Substitutions in an antibody Fv against Spirurina cytochrome-b5 reductase

The surface this Fv covers on cytochrome-b5 reductase from Spirurina centres on a helix rich in acidic and basic side chains, with loops and a strand alongside. All structures here are predicted, and every effect on binding comes from a calculation on the interface rather than a measurement.

Target sequence: MLKKKVVHTFGCFDKGILNNCIHFAIYPIISAALKNPNDHTKLSLLFANKDESDILLRDELDRLAEKHSDRFQVWYTVDQPTSNWKYSQGFVNASMIGEHLPNPSDDTVILMCGPPPMIKFACSPSLDELHYPSSSRLIF

Starting Fv: VH: EVQLVQSGAEVKKPGESLRISCKGSGYTFTNYLISWVRQMPGKGLEWMGRIDPYDSETNYSPSFQGHVTLSADKSISTAYLQWSSLKASDTAIYYCARKPIGTQSGMDSWGQGTLVTVSS VL: DIQMTQSPSSLSASVGDRVTITCRASQSVGRKLNWYQQKPGKAPKLLIYAANRLESGVPSRFSGRLSGTDFTLTISSLQPEDFATYYCQQTYSVPYTFGQGTKVEIK

The predicted pose of the binder on its target:
Amino acid sequence: MLKKKVVHTFGCFDKGILNNCIHFAIYPIISAALKNPNDHTKLSLLFANKDESDILLRDELDRLAEKHSDRFQVWYTVDQPTSNWKYSQGFVNASMIGEHLPNPSDDTVILMCGPPPMIKFACSPSLDELHYPSSSRLIF
Amino acid sequence: EVQLVQSGAEVKKPGESLRISCKGSGYTFTNYLISWVRQMPGKGLEWMGRIDPYDSETNYSPSFQGHVTLSADKSISTAYLQWSSLKASDTAIYYCARKPIGTQSGMDSWGQGTLVTVSS
Amino acid sequence: DIQMTQSPSSLSASVGDRVTITCRASQSVGRKLNWYQQKPGKAPKLLIYAANRLESGVPSRFSGRLSGTDFTLTISSLQPEDFATYYCQQTYSVPYTFGQGTKVEIK
Repeated sequence: MLKKKVVHTFGCFDKGILNNCIHFAIYPIISAALKNPNDHTKLSLLFANKDESDILLRDELDRLAEKHSDRFQVWYTVDQPTSNWKYSQGFVNASMIGEHLPNPSDDTVILMCGPPPMIKFACSPSLDELHYPSSSRLIF
Repeated sequence: EVQLVQSGAEVKKPGESLRISCKGSGYTFTNYLISWVRQMPGKGLEWMGRIDPYDSETNYSPSFQGHVTLSADKSISTAYLQWSSLKASDTAIYYCARKPIGTQSGMDSWGQGTLVTVSS
Repeated sequence: DIQMTQSPSSLSASVGDRVTITCRASQSVGRKLNWYQQKPGKAPKLLIYAANRLESGVPSRFSGRLSGTDFTLTISSLQPEDFATYYCQQTYSVPYTFGQGTKVEIK
């Protein structure tokens, strides 16, 4: 294999925590990877929020996913969706990760950012259930 | 009601320039990419390119790169397809179509088509 | 560029028949595969998006399936208004290529 694929997972936050995490960690990583034409990394973002209005940078993320659909996918989950919501509801779980993030592999890296309780009690147990190696996980 | 209304049929000679338009109404114009699709007489659909009206970023099919120019004026919700020098082989129906950003849908609304006839 | 190969290029069928059209992508497109219907003199109409989701207002006799890079459009009981040309299209990466089309004609 001459190429490596790296896939990113992103956890749940409240609006205030989200501003720091998405603006200073996750979005710069996605943007830098997509800007580099020699980088063939595939990126997947699972982004949890309380409701649809809390999704910071949604327009930017949606445009990146639309224009780079071969390299970047985004999936949302919210606690309080409206009737026309086309994504998931509730906390991150194994079903969401299994459906919307790539399968475990040597080429997969999982990045997590969000409230410590969400990472500890929602994200990590779900990754354990799906057999993602602990060595492939990074917490911000 | 969502509508994409295209400019009327055109009859042109080879070497002439042309700009045809596609005006969107009933929706937020900048939330959709606009694609242009060619259909030559009796043939299938050919994707020509797209434009993001929000920032005017374009992507072209290699077959049309350098031959056509896509543009948009978001202040009047209008996208344009332009040739600087038409060829007889440009005789076709041209459709505009919108594709939503962030909903996984396809091209969910189409203009009525603009017939362009290029002959000497 | 991703090539989209439809088969058959045309078929004849009777009202009430089950019709299946296949589309194969030259590489993985995930679920970014759409189906359109076009009647003579009319603009194409979106039938199915995301490989197997029906667009609003499309009859339930239309369905989509995917398996790897193979996609199918099925009409479970052909109606008179379904005689048209059908196109698949990938929207995974630019250029957003169409298949060559499948003409469904009355027998």

Numbering is sequential along each chain, not by an antibody scheme. Binder residues are marked VH or VL, and unmarked residues belong to the target. At the start, VH D52, D55 and E57 in CDR-H2 form salt bridges with K67, and VH D52 also pairs with R63. VH K99 pairs with E66, while CDR-L3 meets the loop at S69 and D70.

The first variant, VH I101V with VL Y92F/Y96F, scores above the starting design. In CDR-H3, the shorter valine still rests against D62 and R63 but leaves E66. VL F92 keeps its main-chain hydrogen bonds to S69 and D70, giving up the hydroxyl's bond to the D70 backbone and the packing on S69. VL 96 stays peripheral. Elsewhere, VH R50 gains a salt bridge to E66 and the VH G102 backbone bonds to it too, while some K67 contacts go. Better engagement of E66 may explain the gain, though no single substitution can be credited. This becomes the current lead.

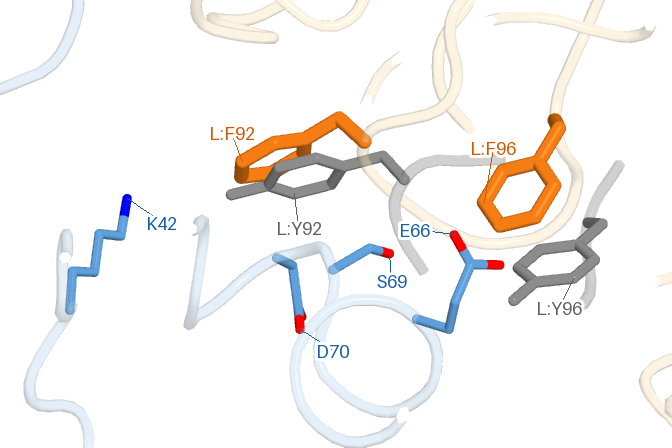
VL Y92F/Y96F beside target K42, E66, S69 and D70, with old side chains gray, new ones orange and target residues blue. Here and below, any dashes link polar atoms that lie close in one sampled model; the text follows the consensus of the predictions, so the two can differ.

VL S93D scores about level with the current lead and is not kept. The serine only brushes S69 and D70, and aspartate puts a negative charge near D70. Any repulsion may be softened by solvent or offset by new packing of VH P100 against K86.

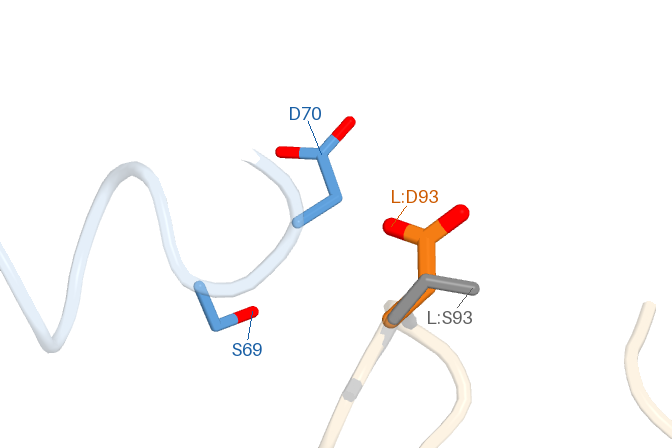
VL S93D with target S69 and D70.

VH V101I/Q104E with VL F92Y underperforms by a wide margin in silico. No reliable complex emerges, so there are no new contacts to read. Two substitutions restore starting residues, which casts suspicion on VH Q104E without isolating it. That glutamine lies against W75 and hydrogen bonds to the V74 backbone, and glutamate would bring a charge while losing the ability to donate such a bond.

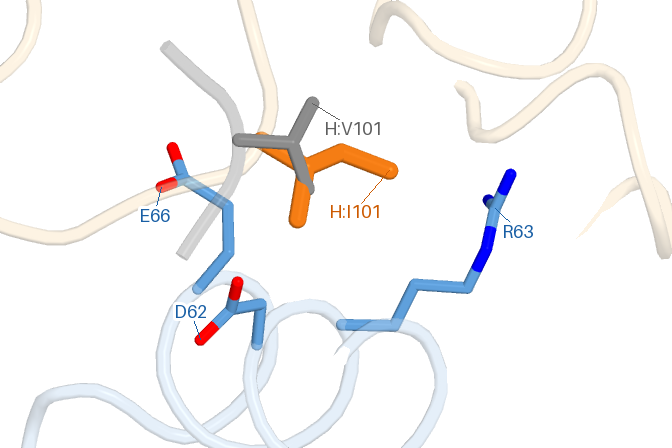
VH V101I with target D62, R63 and E66.

With VH T103L and VL Y49V/A50W, the modelled interaction gets weaker. Leucine reaches A65 and V74 where threonine only grazed E66, and tryptophan keeps the alanine's contact with W75. However, valine at framework position VL 49 loses the tyrosine's packing on K86 and its bond to that backbone. VL R31 also leaves E99, and VL R53 leaves W75. The VL losses plausibly outweigh the added VH contacts.

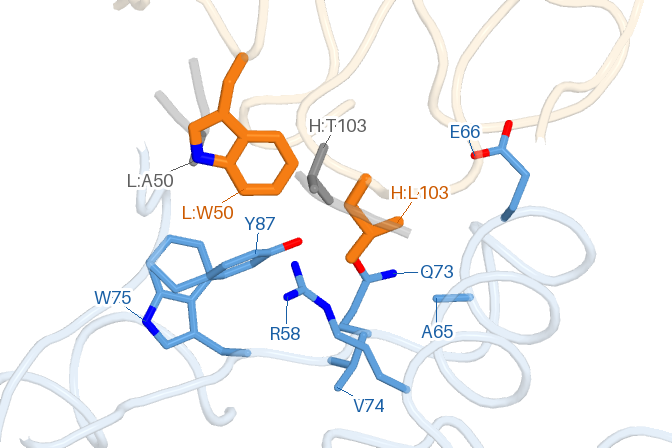
VH T103L and VL A50W among target residues including A65, E66, V74 and W75.

On its own, VH G102R scores far below the current lead. The glycine bonds to E66 through its backbone, and with arginine there the Fv cannot be placed with confidence. A positive charge near D62 and E66 looks attractive, but this turn probably needs glycine's small size or backbone freedom.

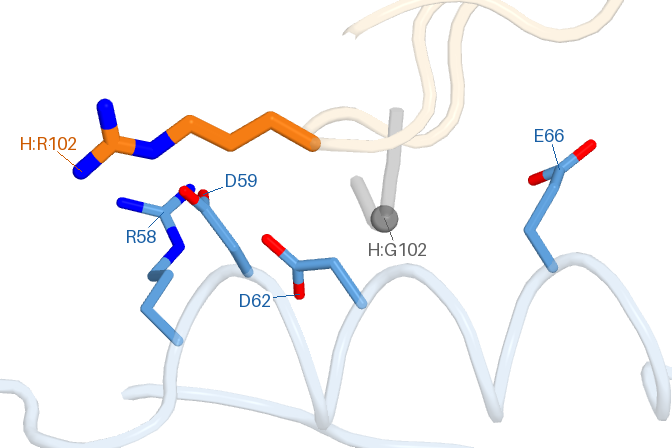
VH G102R with target R58, D59, D62 and E66.

VH T30W/G102K plus VL K32L is expected to be a much weaker binder. All the replaced residues make hydrogen bonds in the current lead: the VH T30 backbone to R63, the VH G102 backbone to E66, and VL K32 to the main chain of S69 and F72. The variant has no dependable binding mode. Losing the glycine could be enough, although the other changes may contribute.

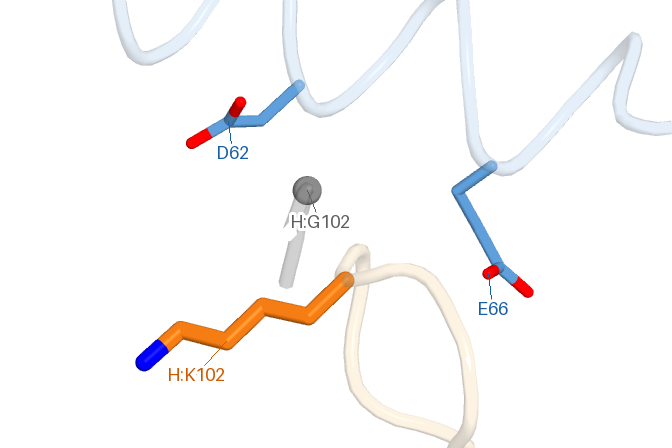
VH G102K with target D62 and E66.

Combining VH T30K with VL R53G/T91N gives a variant that underperforms in silico. VH K30 retains the backbone bond to R63, and VL 91 remains marginal beside S69. Glycine at VL 53 removes the arginine's packing on W75 and its bond to the Y87 backbone, while VL A50 loses W75 and VL Y49 its bond to K86. A loosened grip around CDR-L2 is the likeliest cause, and restored K67 contacts do not make up the difference.

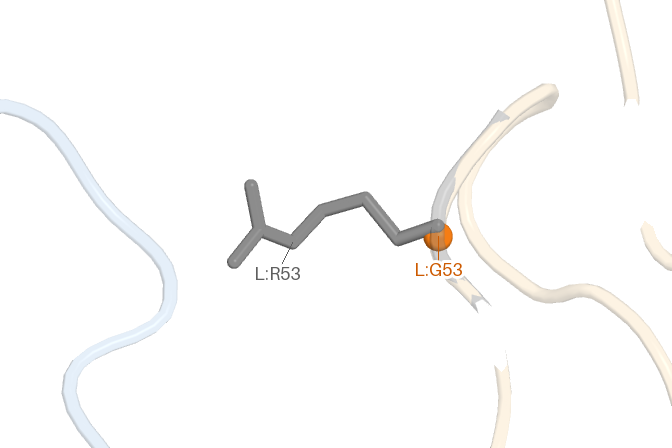
VL R53G, with the old binder overlaid on the new pose and no target residue near enough to draw.

VH Y54E/G102K/T103F scores far below the current lead. It removes an aromatic ring from R63 and adds bulk at neighbouring CDR-H3 positions, and no trustworthy placement results. The effects cannot be separated, but they again fit a need for glycine at VH 102.

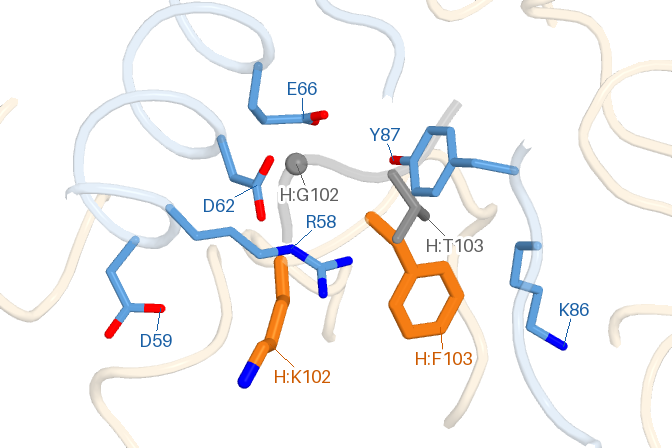
VH G102K/T103F among target residues including D62, E66, K86 and Y87.

VL K32N outperforms the current lead in silico. Lysine at this CDR-L1 position bonds to the backbone of S69 and F72, whereas asparagine bonds to Q73 on the strand. A short neutral amide may suit this spot because it pairs well with glutamine and costs less to immobilise and desolvate than lysine. The substitution is carried forward.

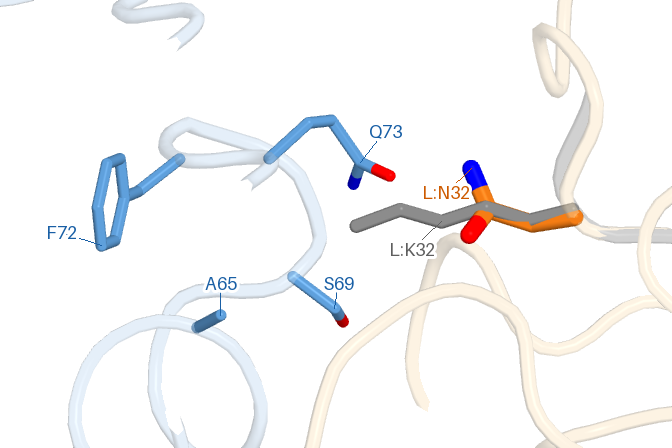
VL K32N with target A65, S69, F72 and Q73.

When VH N31S/E57D is added, the modelled interaction gets stronger. VH 31 has no lasting target contact before or after. Aspartate at VH 57 keeps the negative charge and settles against K67, which the glutamate only skimmed. CDR-H3 also fits more closely, with VH V101 reaching E66 and VH T103 reaching A65 and S69. This suggests a small reseating on the helix, which either substitution could cause. Both join the current lead.

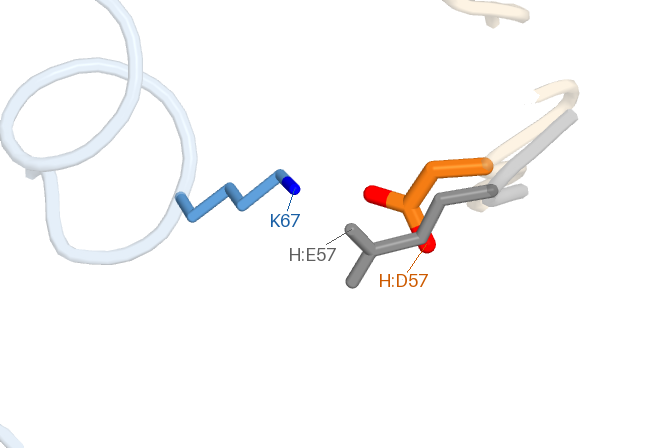
VH E57D with target K67.

VH P100S is expected to be a far weaker binder. The proline makes only glancing contact with E66 and K86, so direct contacts do not explain why the variant lacks a convincing bound structure. Its ring restricts the backbone and may hold CDR-H3 in shape.

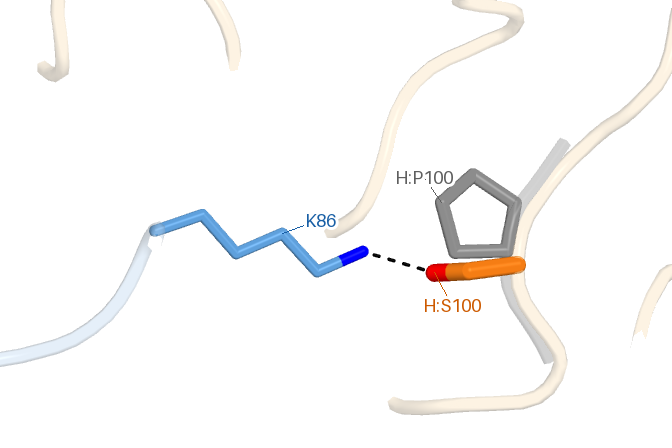
VH P100S with target K86.

The variant VH Q104T scores below the current lead. Glutamine by now hydrogen bonds to Q73 and H100 while lying against W75. Threonine keeps W75 but packs on and bonds to Y87 instead. VH T103 loses Q73 and V74, and VH V101 loses E66, so glutamine's longer reach seems to help anchor the whole loop.

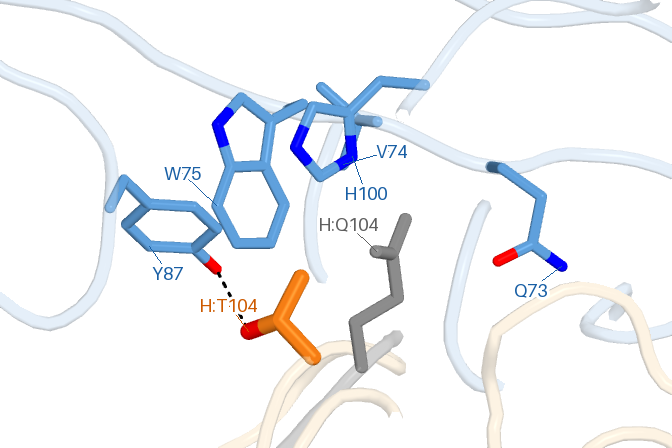
VH Q104T with target Q73, V74, W75, Y87 and H100.

With VH T103G/Q104P, the modelled interaction gets weaker. Glycine trades the threonine's packing on A65, S69 and Q73, and its bond to the V74 backbone, for a main-chain bond to Y87. Proline touches W75, K86 and Y87 but cannot replace the glutamine's hydrogen bonds. As with VH Q104T, contacts around Y87 appear to be a poor exchange for those on the strand.

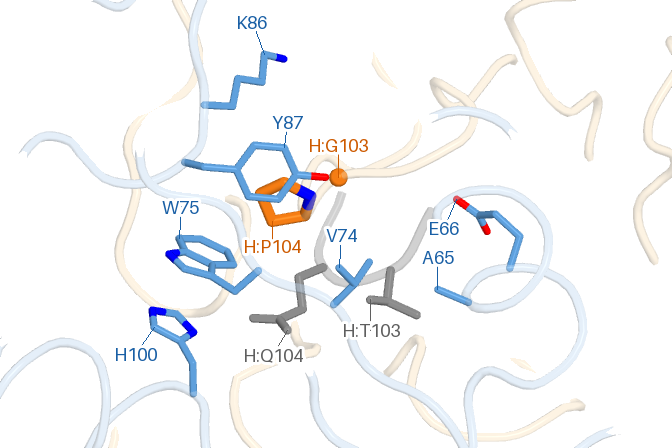
VH T103G/Q104P among target residues including A65, V74, W75, K86, Y87 and H100.

VH Y54L with VL E55D/F92Y underperforms heavily in silico. Leucine still lies against R63, VL D55 just grazes K86, and the VL 92 tyrosine adds hydrogen bonds to K42 and the D70 backbone while losing its packing on S69. The salt bridge from VH R50 to E66 disappears, which may matter most, but the contacts do not fully explain so large a drop.

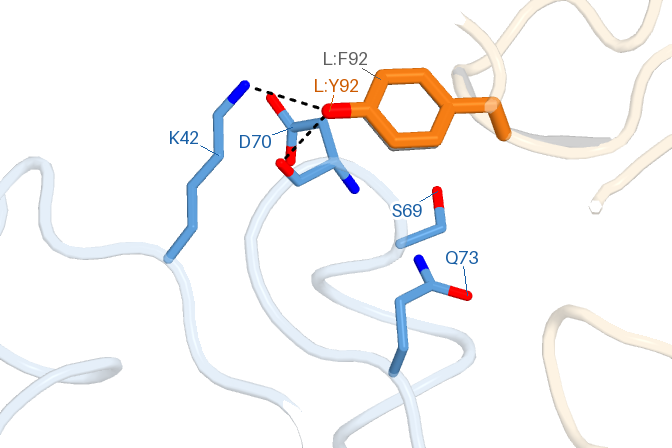
VL F92Y with target K42, S69, D70 and Q73.

VH R50Y with VL N52K scores far below the current lead, and its position on the target is uncertain. VL N52 has no stable contact to lose, whereas VH R50 packs against E66 and pairs with its charge. Tyrosine cannot form that salt bridge, making it the likelier cause, though it is not tested alone.

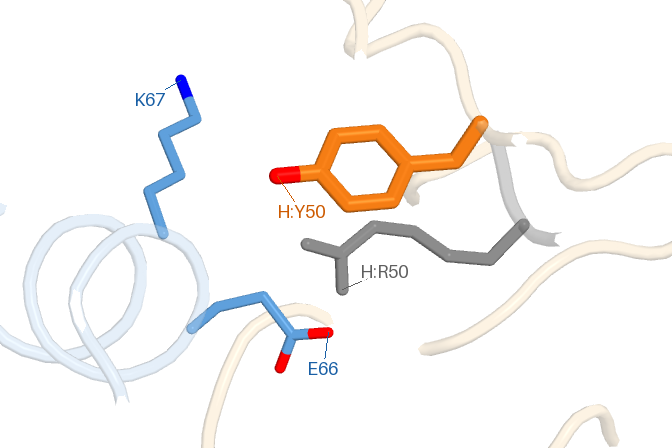
VH R50Y with target E66 and K67.

The best design overall carries VH N31S/E57D/I101V and VL K32N/Y92F/Y96F. It is expected to be a much stronger binder than the start, with moderate confidence in the predicted interface.

Final Fv: VH: EVQLVQSGAEVKKPGESLRISCKGSGYTFTSYLISWVRQMPGKGLEWMGRIDPYDSDTNYSPSFQGHVTLSADKSISTAYLQWSSLKASDTAIYYCARKPVGTQSGMDSWGQGTLVTVSS VL: DIQMTQSPSSLSASVGDRVTITCRASQSVGRNLNWYQQKPGKAPKLLIYAANRLESGVPSRFSGRLSGTDFTLTISSLQPEDFATYYCQQTFSVPFTFGQGTKVEIK

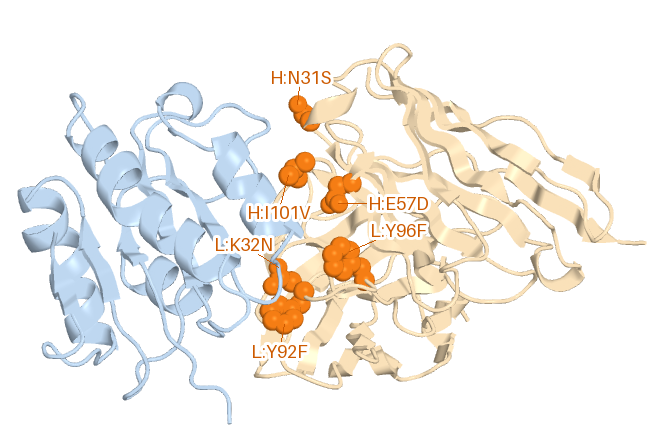
The final complex, with the target pale blue, the binder pale orange and side chains that differ from the start as orange spheres.

On the helix, the predictions favor matched charges: basic VH R50 and K99 for E66, and aspartates at VH 52, 55 and 57 for R63 and K67. In CDR-H3 they favor proline at VH 100, a compact hydrophobic residue at VH 101 and glycine at VH 102, followed by polar VH T103 and Q104 to bond with Q73, V74 and H100. From VL they favor a short amide at 32 facing Q73, tyrosine at 49 and arginine at 53 to cover W75 and the K86 loop, and phenylalanine at 92 against S69 and D70, though the evidence for those three comes from combined substitutions. They argue against long basic side chains at VH 102, replacing the proline, shortening VH 104, trimming VL 49 or 53, and giving up charge pairing with E66.